A histidine on a β-strand, flanked by a tyrosine and an isoleucine, offers a binder both a ring to lean on and partners for hydrogen bonds. It belongs to our target, a tail sheath protein subtilisin-like domain-containing protein from a marine sediment metagenome.

The target, possibly one domain of the full protein: MAKDVNLALITGAVDMAGTGAKGSVVDTEGGFWAMVRMLLGTCTGTTVVVSVAVQASIDGGSNYYHIGQFPILDESDDDIVIARPVYIPRPASGQTVTKVRLNTVVSSGSTPVVPVNRADLEPLVSLGIPAVDAELTEGVEKLV

The starting 75-residue minibinder: MDLEFFQSLMDRDKNGEITVDEAIEELRERYGDEPGFEEVMSEVRRARLDVKHTLYQFMSDFDPEADFAFGMKNQ

Predicted structure:
Amino acid sequence: MAKDVNLALITGAVDMAGTGAKGSVVDTEGGFWAMVRMLLGTCTGTTVVVSVAVQASIDGGSNYYHIGQFPILDESDDDIVIARPVYIPRPASGQTVTKVRLNTVVSSGSTPVVPVNRADLEPLVSLGIPAVDAELTEGVEKLV
Amino acid sequence: MDLEFFQSLMDRDKNGEITVDEAIEELRERYGDEPGFEEVMSEVRRARLDVKHTLYQFMSDFDPEADFAFGMKNQ
């Protein structure tokens, strides 16, 4: 059972408005399902649209691929926790880690501010079934 | 998981053969009975997402196993 309790993507407030990578890159072994959690702060702006993807790189950070996407955020999403289950792939041959990041892929609205005060990658290995159960789903079987 | 269908929508968008509204209608034809489908599509339209982000949002809400497989194919 993986006990990597400090898989923090964001440890201090980061404004998710504006396209691009946000927070820190987390290195992990991959091959497991995880919950990505974001703790939102006070959001402001008008007609805000912020769409945040969870992305992974299996080639040492050269390319990042979509592995999950949070619900669309707007200025009314104050002070909530939102979470998204993602499958984190194993790294490609020749790599020892899969890199995981948050990336804002759509951002619009007037003066958007969407702060995330904490974001974490929580492996679901505490449920006792890591990558082996990947064979129970067609999409996951194709990944490893 | 319906990866061939999602890939067809993406490919047709890349070729200028489908609009986002048409893609949503094809999703509705296959998935319109899923609880919450219309609520998610309403959010997608309000956000003015393109076809790619509509598919990612749809898969994350209704077919999360497709997320990784589709994402890896469409870098």

Every structure and outcome here comes from computation, with nothing measured at the bench.

Initially, the binder's third helix and the following loop cover target Ile72. Its fourth helix meets target Gln69 and Arg84, and its fifth runs past that histidine, target His66. Each candidate edits the current lead, and its edits carry forward only if it takes over.

What verdict would you give L3R+F68Y? Unfavourable: predicted binding drops sharply. Binder Leu3 has no steady target contact, while Phe68 rests on target Ile67 and Pro89. An added hydroxyl may suit that greasy patch poorly, but the candidate has no reliable pose to check.

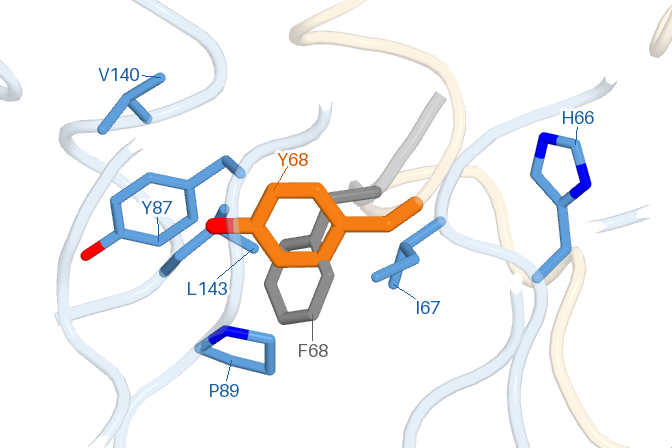
F68Y overlaid on the earlier pose near target Ile67 and Pro89, with the old side chain gray, the new one orange and target residues blue. Throughout, dashed lines are the polar contacts of just the one model drawn; the text follows the consensus of the predictions, so the two can differ.

If we swap in A47S+Q57V, does the binder hold on any differently? Yes, it is predicted to lose much of its hold. Binder Ala47 sits against target Val49 and Ile72, and Gln57 only grazes the surface. The new placement is uncertain, though serine's polarity and valine's reluctance to form helices are both plausible costs.

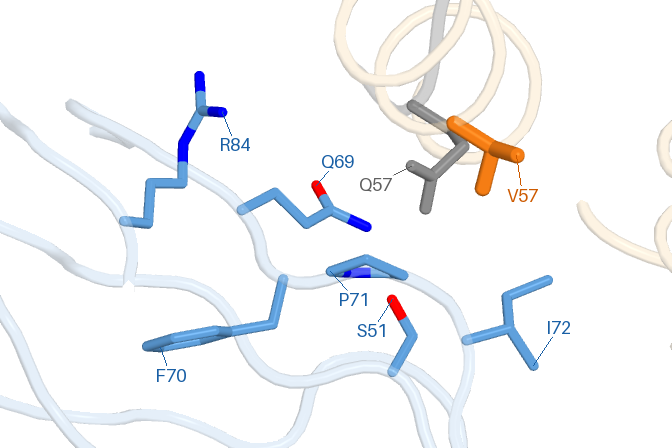
Q57V beside target Gln69, Pro71 and Ile72.

How would you characterise D67I+G71S? Greatly improved predicted binding. Binder Asp67 hydrogen-bonds to target His66; isoleucine gives that up but lies along target His66, Ile67 and Gly68. Where glycine hardly reached, binder Ser71 meets target Tyr65 and His66 and bonds to the latter's backbone. Binder Phe68 also picks up target Tyr65 and Ile58, while binder Met72 leaves Ile58. The fifth helix seems better seated, and both edits enter the current lead.

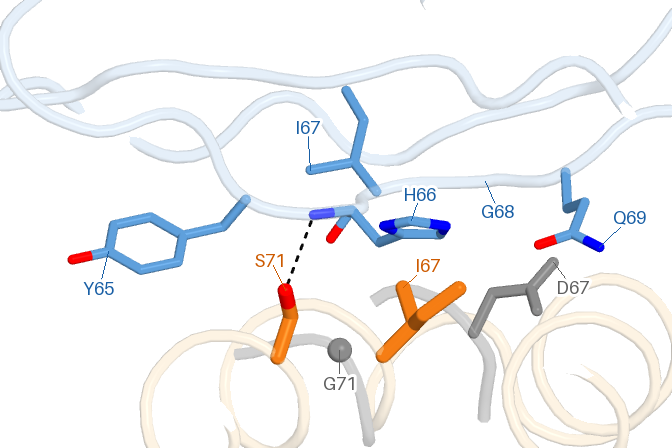
D67I+G71S along target Tyr65, His66, Ile67 and Gly68.

What is the verdict on H53N+Q57F? Unfavourable, with computed binding far lower. Binder His53 covers target Val105 and Val106, which the smaller asparagine scarcely reaches. In the current lead, binder Gln57 hydrogen-bonds to target Gln69 and the Phe70 backbone. Phenylalanine trades those bonds for contact with target Pro71 and Ile72, apparently too little to offset the combined losses.

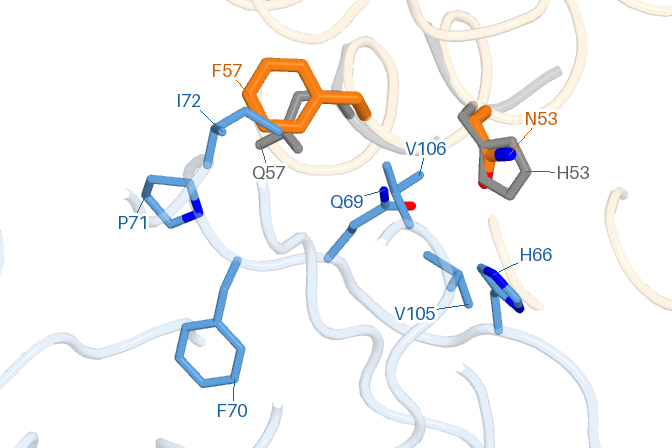
H53N+Q57F with target Pro71, Ile72, Val105 and Val106.

Does Y56F+Q57L change the binder's grip? Yes, the modelled grip weakens. Binder residue 56 keeps its ring against target His66, but Leu57 loses both of glutamine's hydrogen bonds and makes little contact in return. That looks the likelier cost, although the missing tyrosine hydroxyl could also matter.

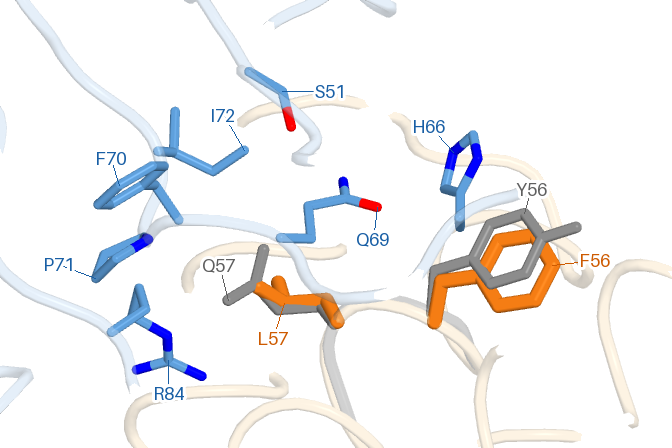
Y56F+Q57L near target His66, Gln69 and Phe70.

What is the binding outcome of H53N+S71F? Severely impaired in the prediction, with no dependable pose. The binder gives up the His53 ring that covers target Val105 and Val106. Phenylalanine may also be too bulky where binder Ser71 tucks against target Tyr65 and His66.

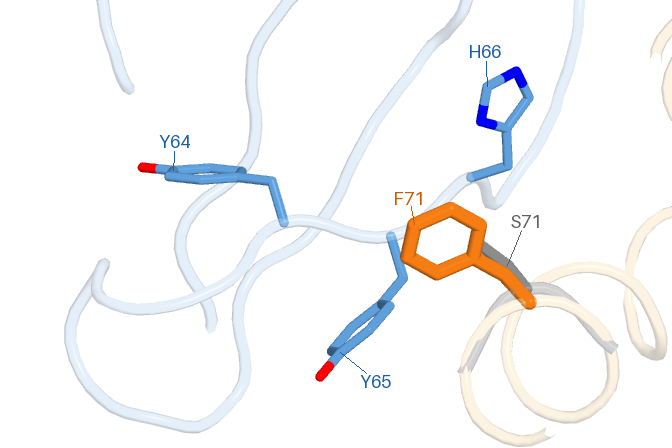
S71F superimposed on the earlier pose beside target Tyr65 and His66.

How would you judge V44D+P64M? Unfavourable: expected binding falls steeply. Binder Val44 only brushes target Ile72, while Pro64 leans on target Trp33. The candidate cannot be placed reliably; a new charge in the third helix or the loss of a rigid proline could disturb the binder's own shape.

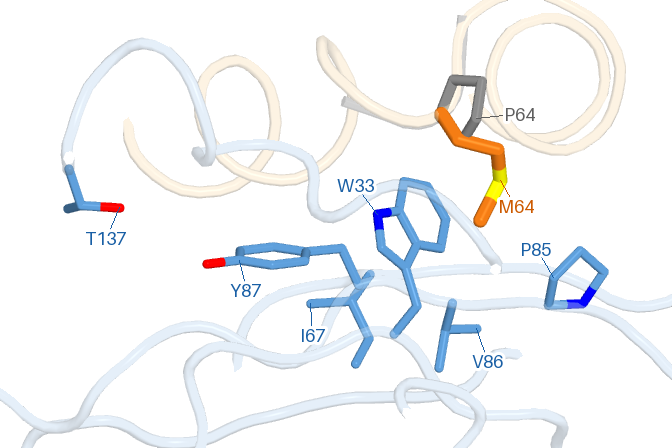
P64M near target Trp33, Pro85 and Tyr87.

With E43L+Y56G, does the binder hold on differently? Yes, its predicted hold is far weaker, and its position unclear. Binder Glu43 hardly meets target Ile72, but Tyr56 lies against target His66. Glycine removes that ring and tends to loosen helices, making it the stronger suspect.

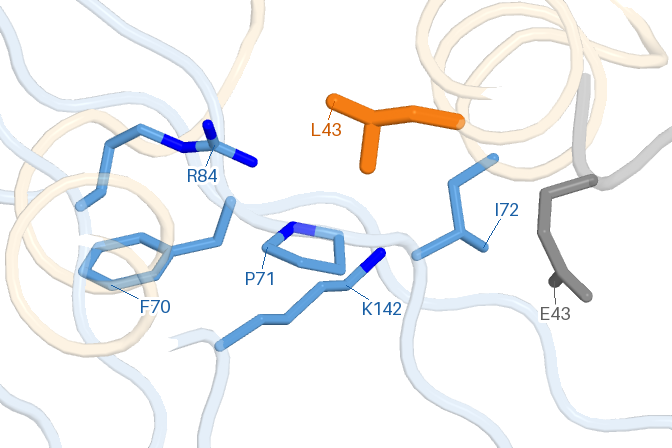
E43L laid onto the earlier pose near target Pro71 and Ile72.

How does E43F+L49F come out? Predicted binding is badly impaired. Binder Leu49 fits against target Ile72 and Val106, with Glu43 at the fringe. Two aromatic rings might crowd this corner, but no trustworthy pose emerges to confirm it.

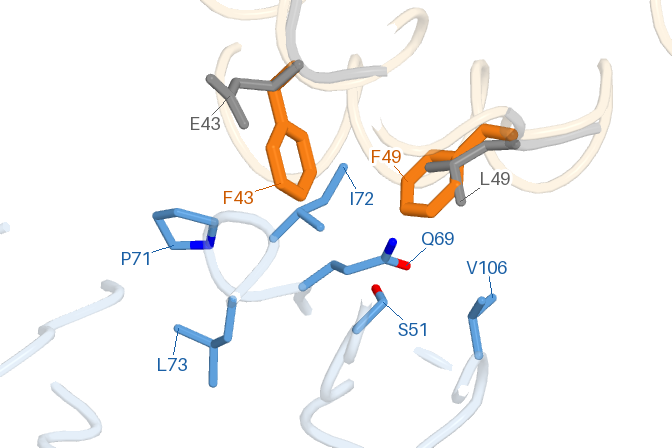
E43F+L49F overlaid on the earlier pose around target Ile72 and Val106.

What verdict does L49W+Q75F earn? Unfavourable: modelled binding goes far down. Binder Trp49 keeps target Ile72 but exchanges Val106 for Ser51. Binder Phe75 stays on target Tyr65 but loses glutamine's bond to the target Tyr64 backbone. Binder His53 also leaves target Val105, and both hydrogen bonds from binder Gln57 disappear, suggesting that added bulk unsettles neighbouring contacts.

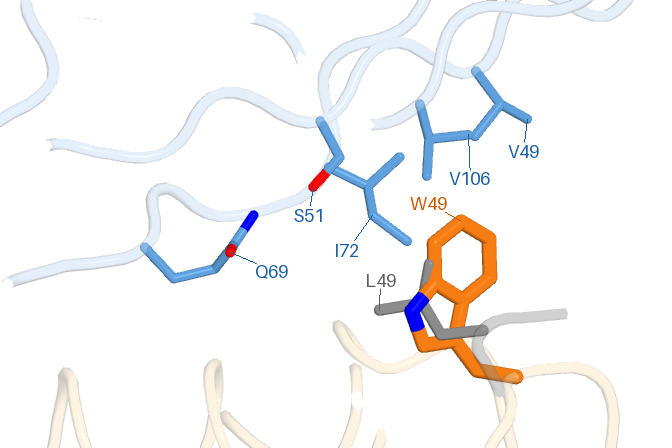
L49W among target Ser51, Ile72 and Val106.

Would E65M+F68N alter the hold? Yes, much of it is predicted to go, leaving no convincing pose. Binder Glu65 touches target Trp33, and Phe68 nestles among target Ile58, Tyr65, Ile67 and Pro89. A small, polar asparagine probably cannot fill that hydrophobic pocket.

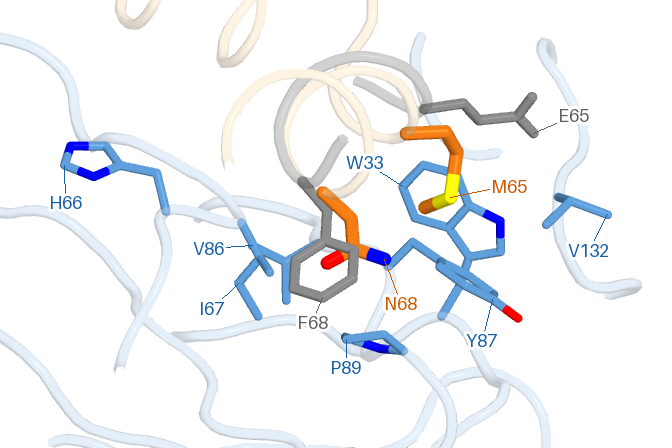
E65M+F68N placed on the earlier pose near target Trp33, Ile67 and Pro89.

How would you describe binding with Y56R+I67V? Greatly impaired, by computation. Binder Tyr56 and Ile67 both press on target His66. A flexible, charged arginine and a shorter valine may cover it less well, though their actual contacts remain unresolved.

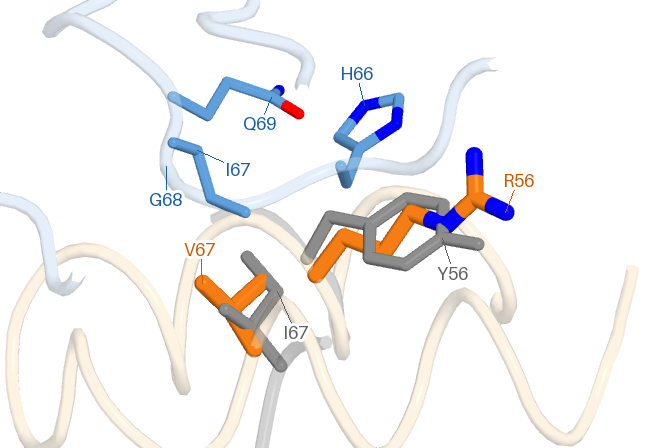
Y56R+I67V superimposed on the earlier pose around target His66 and Gly68.

What is your call on Q57F+I67D? Unfavourable: predicted binding plunges, and the docking is uncertain. Phenylalanine cannot make binder Gln57's bonds to target Gln69 and Phe70. Restoring aspartate also removes the binder isoleucine spanning target His66 to Gly68, so either edit could be responsible.

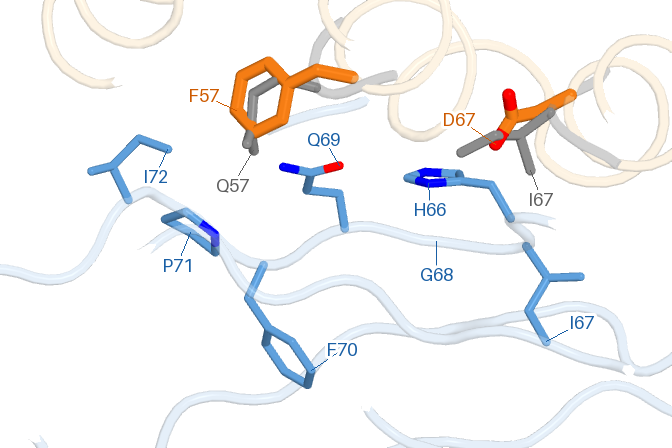
Q57F+I67D along the target stretch from His66 to Ile72.

If we swap in E43L+E65P, does the grip change? Yes, it is computed to be far weaker. Binder residue 43 still skims target Ile72, and residue 65 still meets target Trp33. Binder Gln57 loses its bond to target Gln69, but the contacts hardly explain so large a drop. Proline may strain the fifth helix.

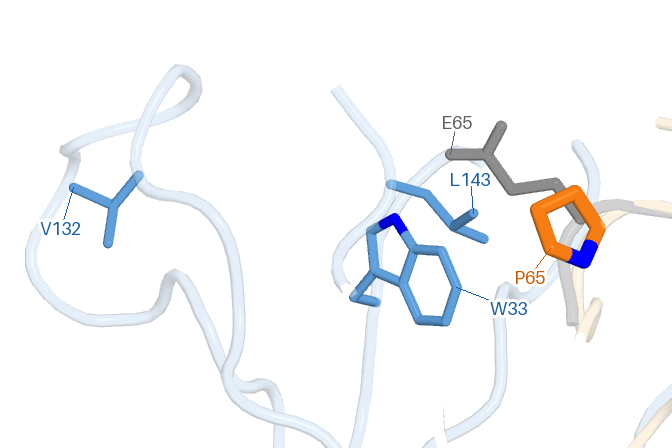
E65P with target Trp33, Val132 and Leu143.

How would you characterise Q57Y+D61Y? Much improved predicted binding. Binder Tyr57 replaces glutamine's bonds with one to the target Ile72 backbone and spreads over target Gln69, Pro71 and Ile72. Binder Tyr61 gives up aspartate's salt bridge to target Arg84, instead resting on Arg84 and Val144 and bonding to the target Leu143 backbone.

Binder Val40 and Glu43 now reach target Val144 too, although binder Arg46 comes near the like-charged target Lys142. Tyrosine's mix of broad ring and polar tip plausibly suits this surface of nonpolar groups and accessible backbone. Both edits join the current lead.

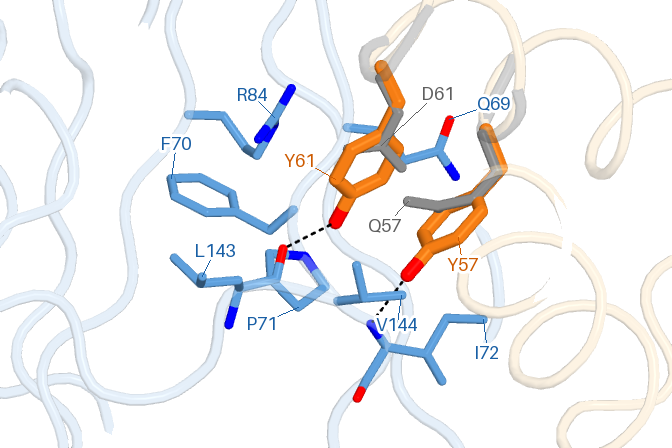
Q57Y+D61Y with target Pro71, Ile72, Arg84, Leu143 and Val144.

What verdict fits Y61W+I67W? Unfavourable: expected binding falls a long way, with no credible pose. Tryptophan lacks the hydroxyl of binder Tyr61, which bonds to target Leu143. It may also be oversized where binder Ile67 meets target His66 and Ile67.

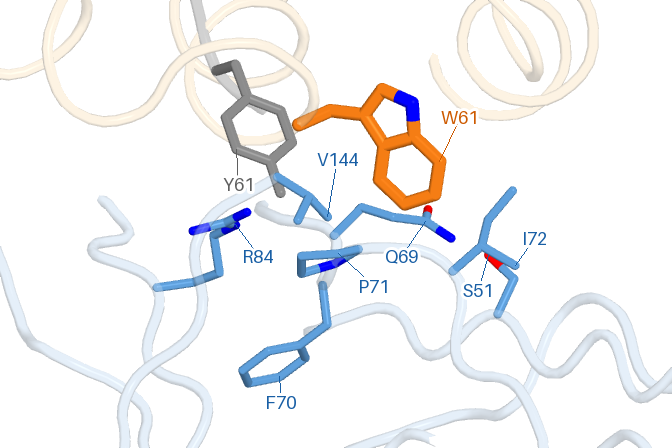
Y61W near target Arg84 and Val144.

Does the binder hold on differently with Y56Q+S71I? Yes, far more weakly in the model. Binder Tyr56 and Ser71 both contact target His66, with the serine bonding to its backbone. Removing the ring and replacing the small polar residue could undo that arrangement, though the new geometry is unknown.

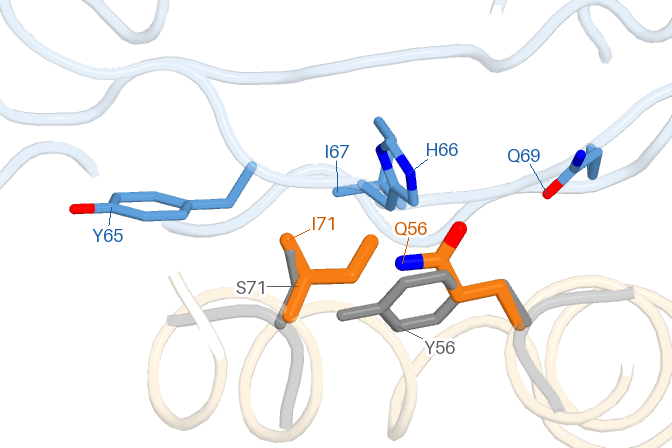
Y56Q+S71I laid onto the earlier pose beside target Tyr65 and His66.

What is the outcome of A47R+S60A? Heavily impaired predicted binding. Binder Arg47 gains a salt bridge to target Asp74 but loses alanine's contact with target Val49. Binder Ala60 keeps its backbone bond to target Arg84, yet loses serine's packing on target Gly68 and Gln69 and its bond to the Gln69 backbone. The binder shifts, and its Leu49 leaves target Val106. A new salt bridge apparently cannot repay the lost fit.

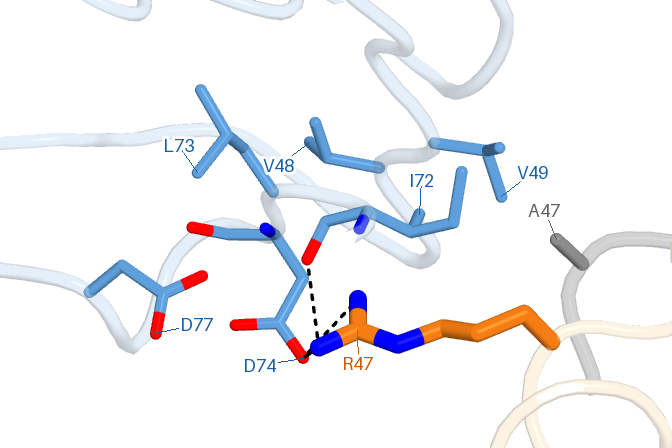
A47R near target Val49, Ile72 and Asp74.

How would you judge A47M+F68M? Unfavourable: computed binding is far lower, and the placement doubtful. Binder Ala47 sits against target Val49 and Ile72, while Phe68 now contacts target Ala56, Ile58, Tyr65, Ile67 and Pro89. Methionine may be too long for the first site and too slender for the second.

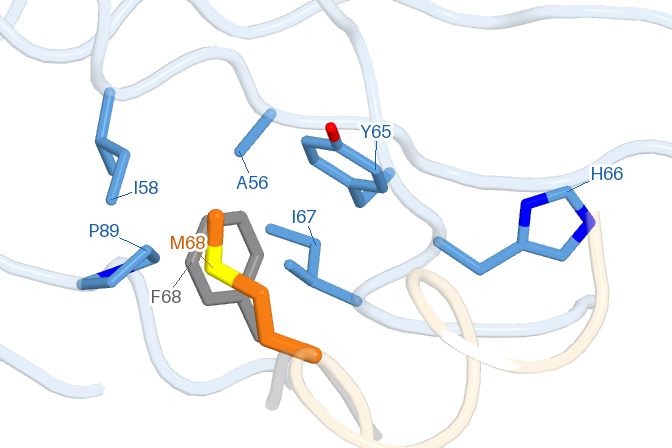
F68M among target Ala56, Ile58, Tyr65, Ile67 and Pro89.

The best design overall carries Q57Y+D61Y+D67I+G71S. It is predicted to bind far better than the start, with a confidently modelled interface.

Its sequence: MDLEFFQSLMDRDKNGEITVDEAIEELRERYGDEPGFEEVMSEVRRARLDVKHTLYYFMSYFDPEAIFAFSMKNQ

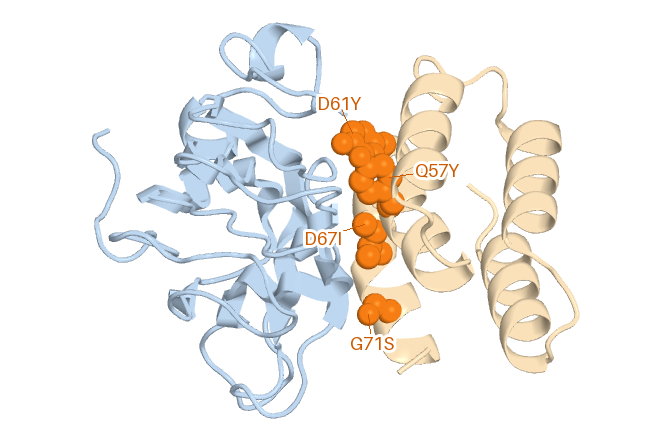
The final complex, with the target pale blue, the binder pale orange and the side chains changed from the start as orange spheres.

So what does this target want? Around target His66, the predictions favour a close-fitting binder cluster: tyrosine at 56, isoleucine at 67 and a small hydrogen-bonding serine at 71, with Phe68 filling the neighbouring hydrophobic pocket. On the binder's fourth helix, they favour tyrosines at 57 and 61 and serine at 60, each combining packing with a hydrogen bond to the target backbone.

At the edges, they favour keeping binder Ala47 small and Leu49 aliphatic beside target Ile72, binder His53 over target Val105 and Val106, and binder Pro64 and Glu65 against target Trp33. They argue against extra bulk at binder positions 47, 49 and 71, tryptophans at 61 and 67, and removing the rings at 56 and 68. Because the edits come in pairs, each single-position preference is an inference, but the broad predicted preference is for snug packing supported by hydrogen bonds to the target's backbone.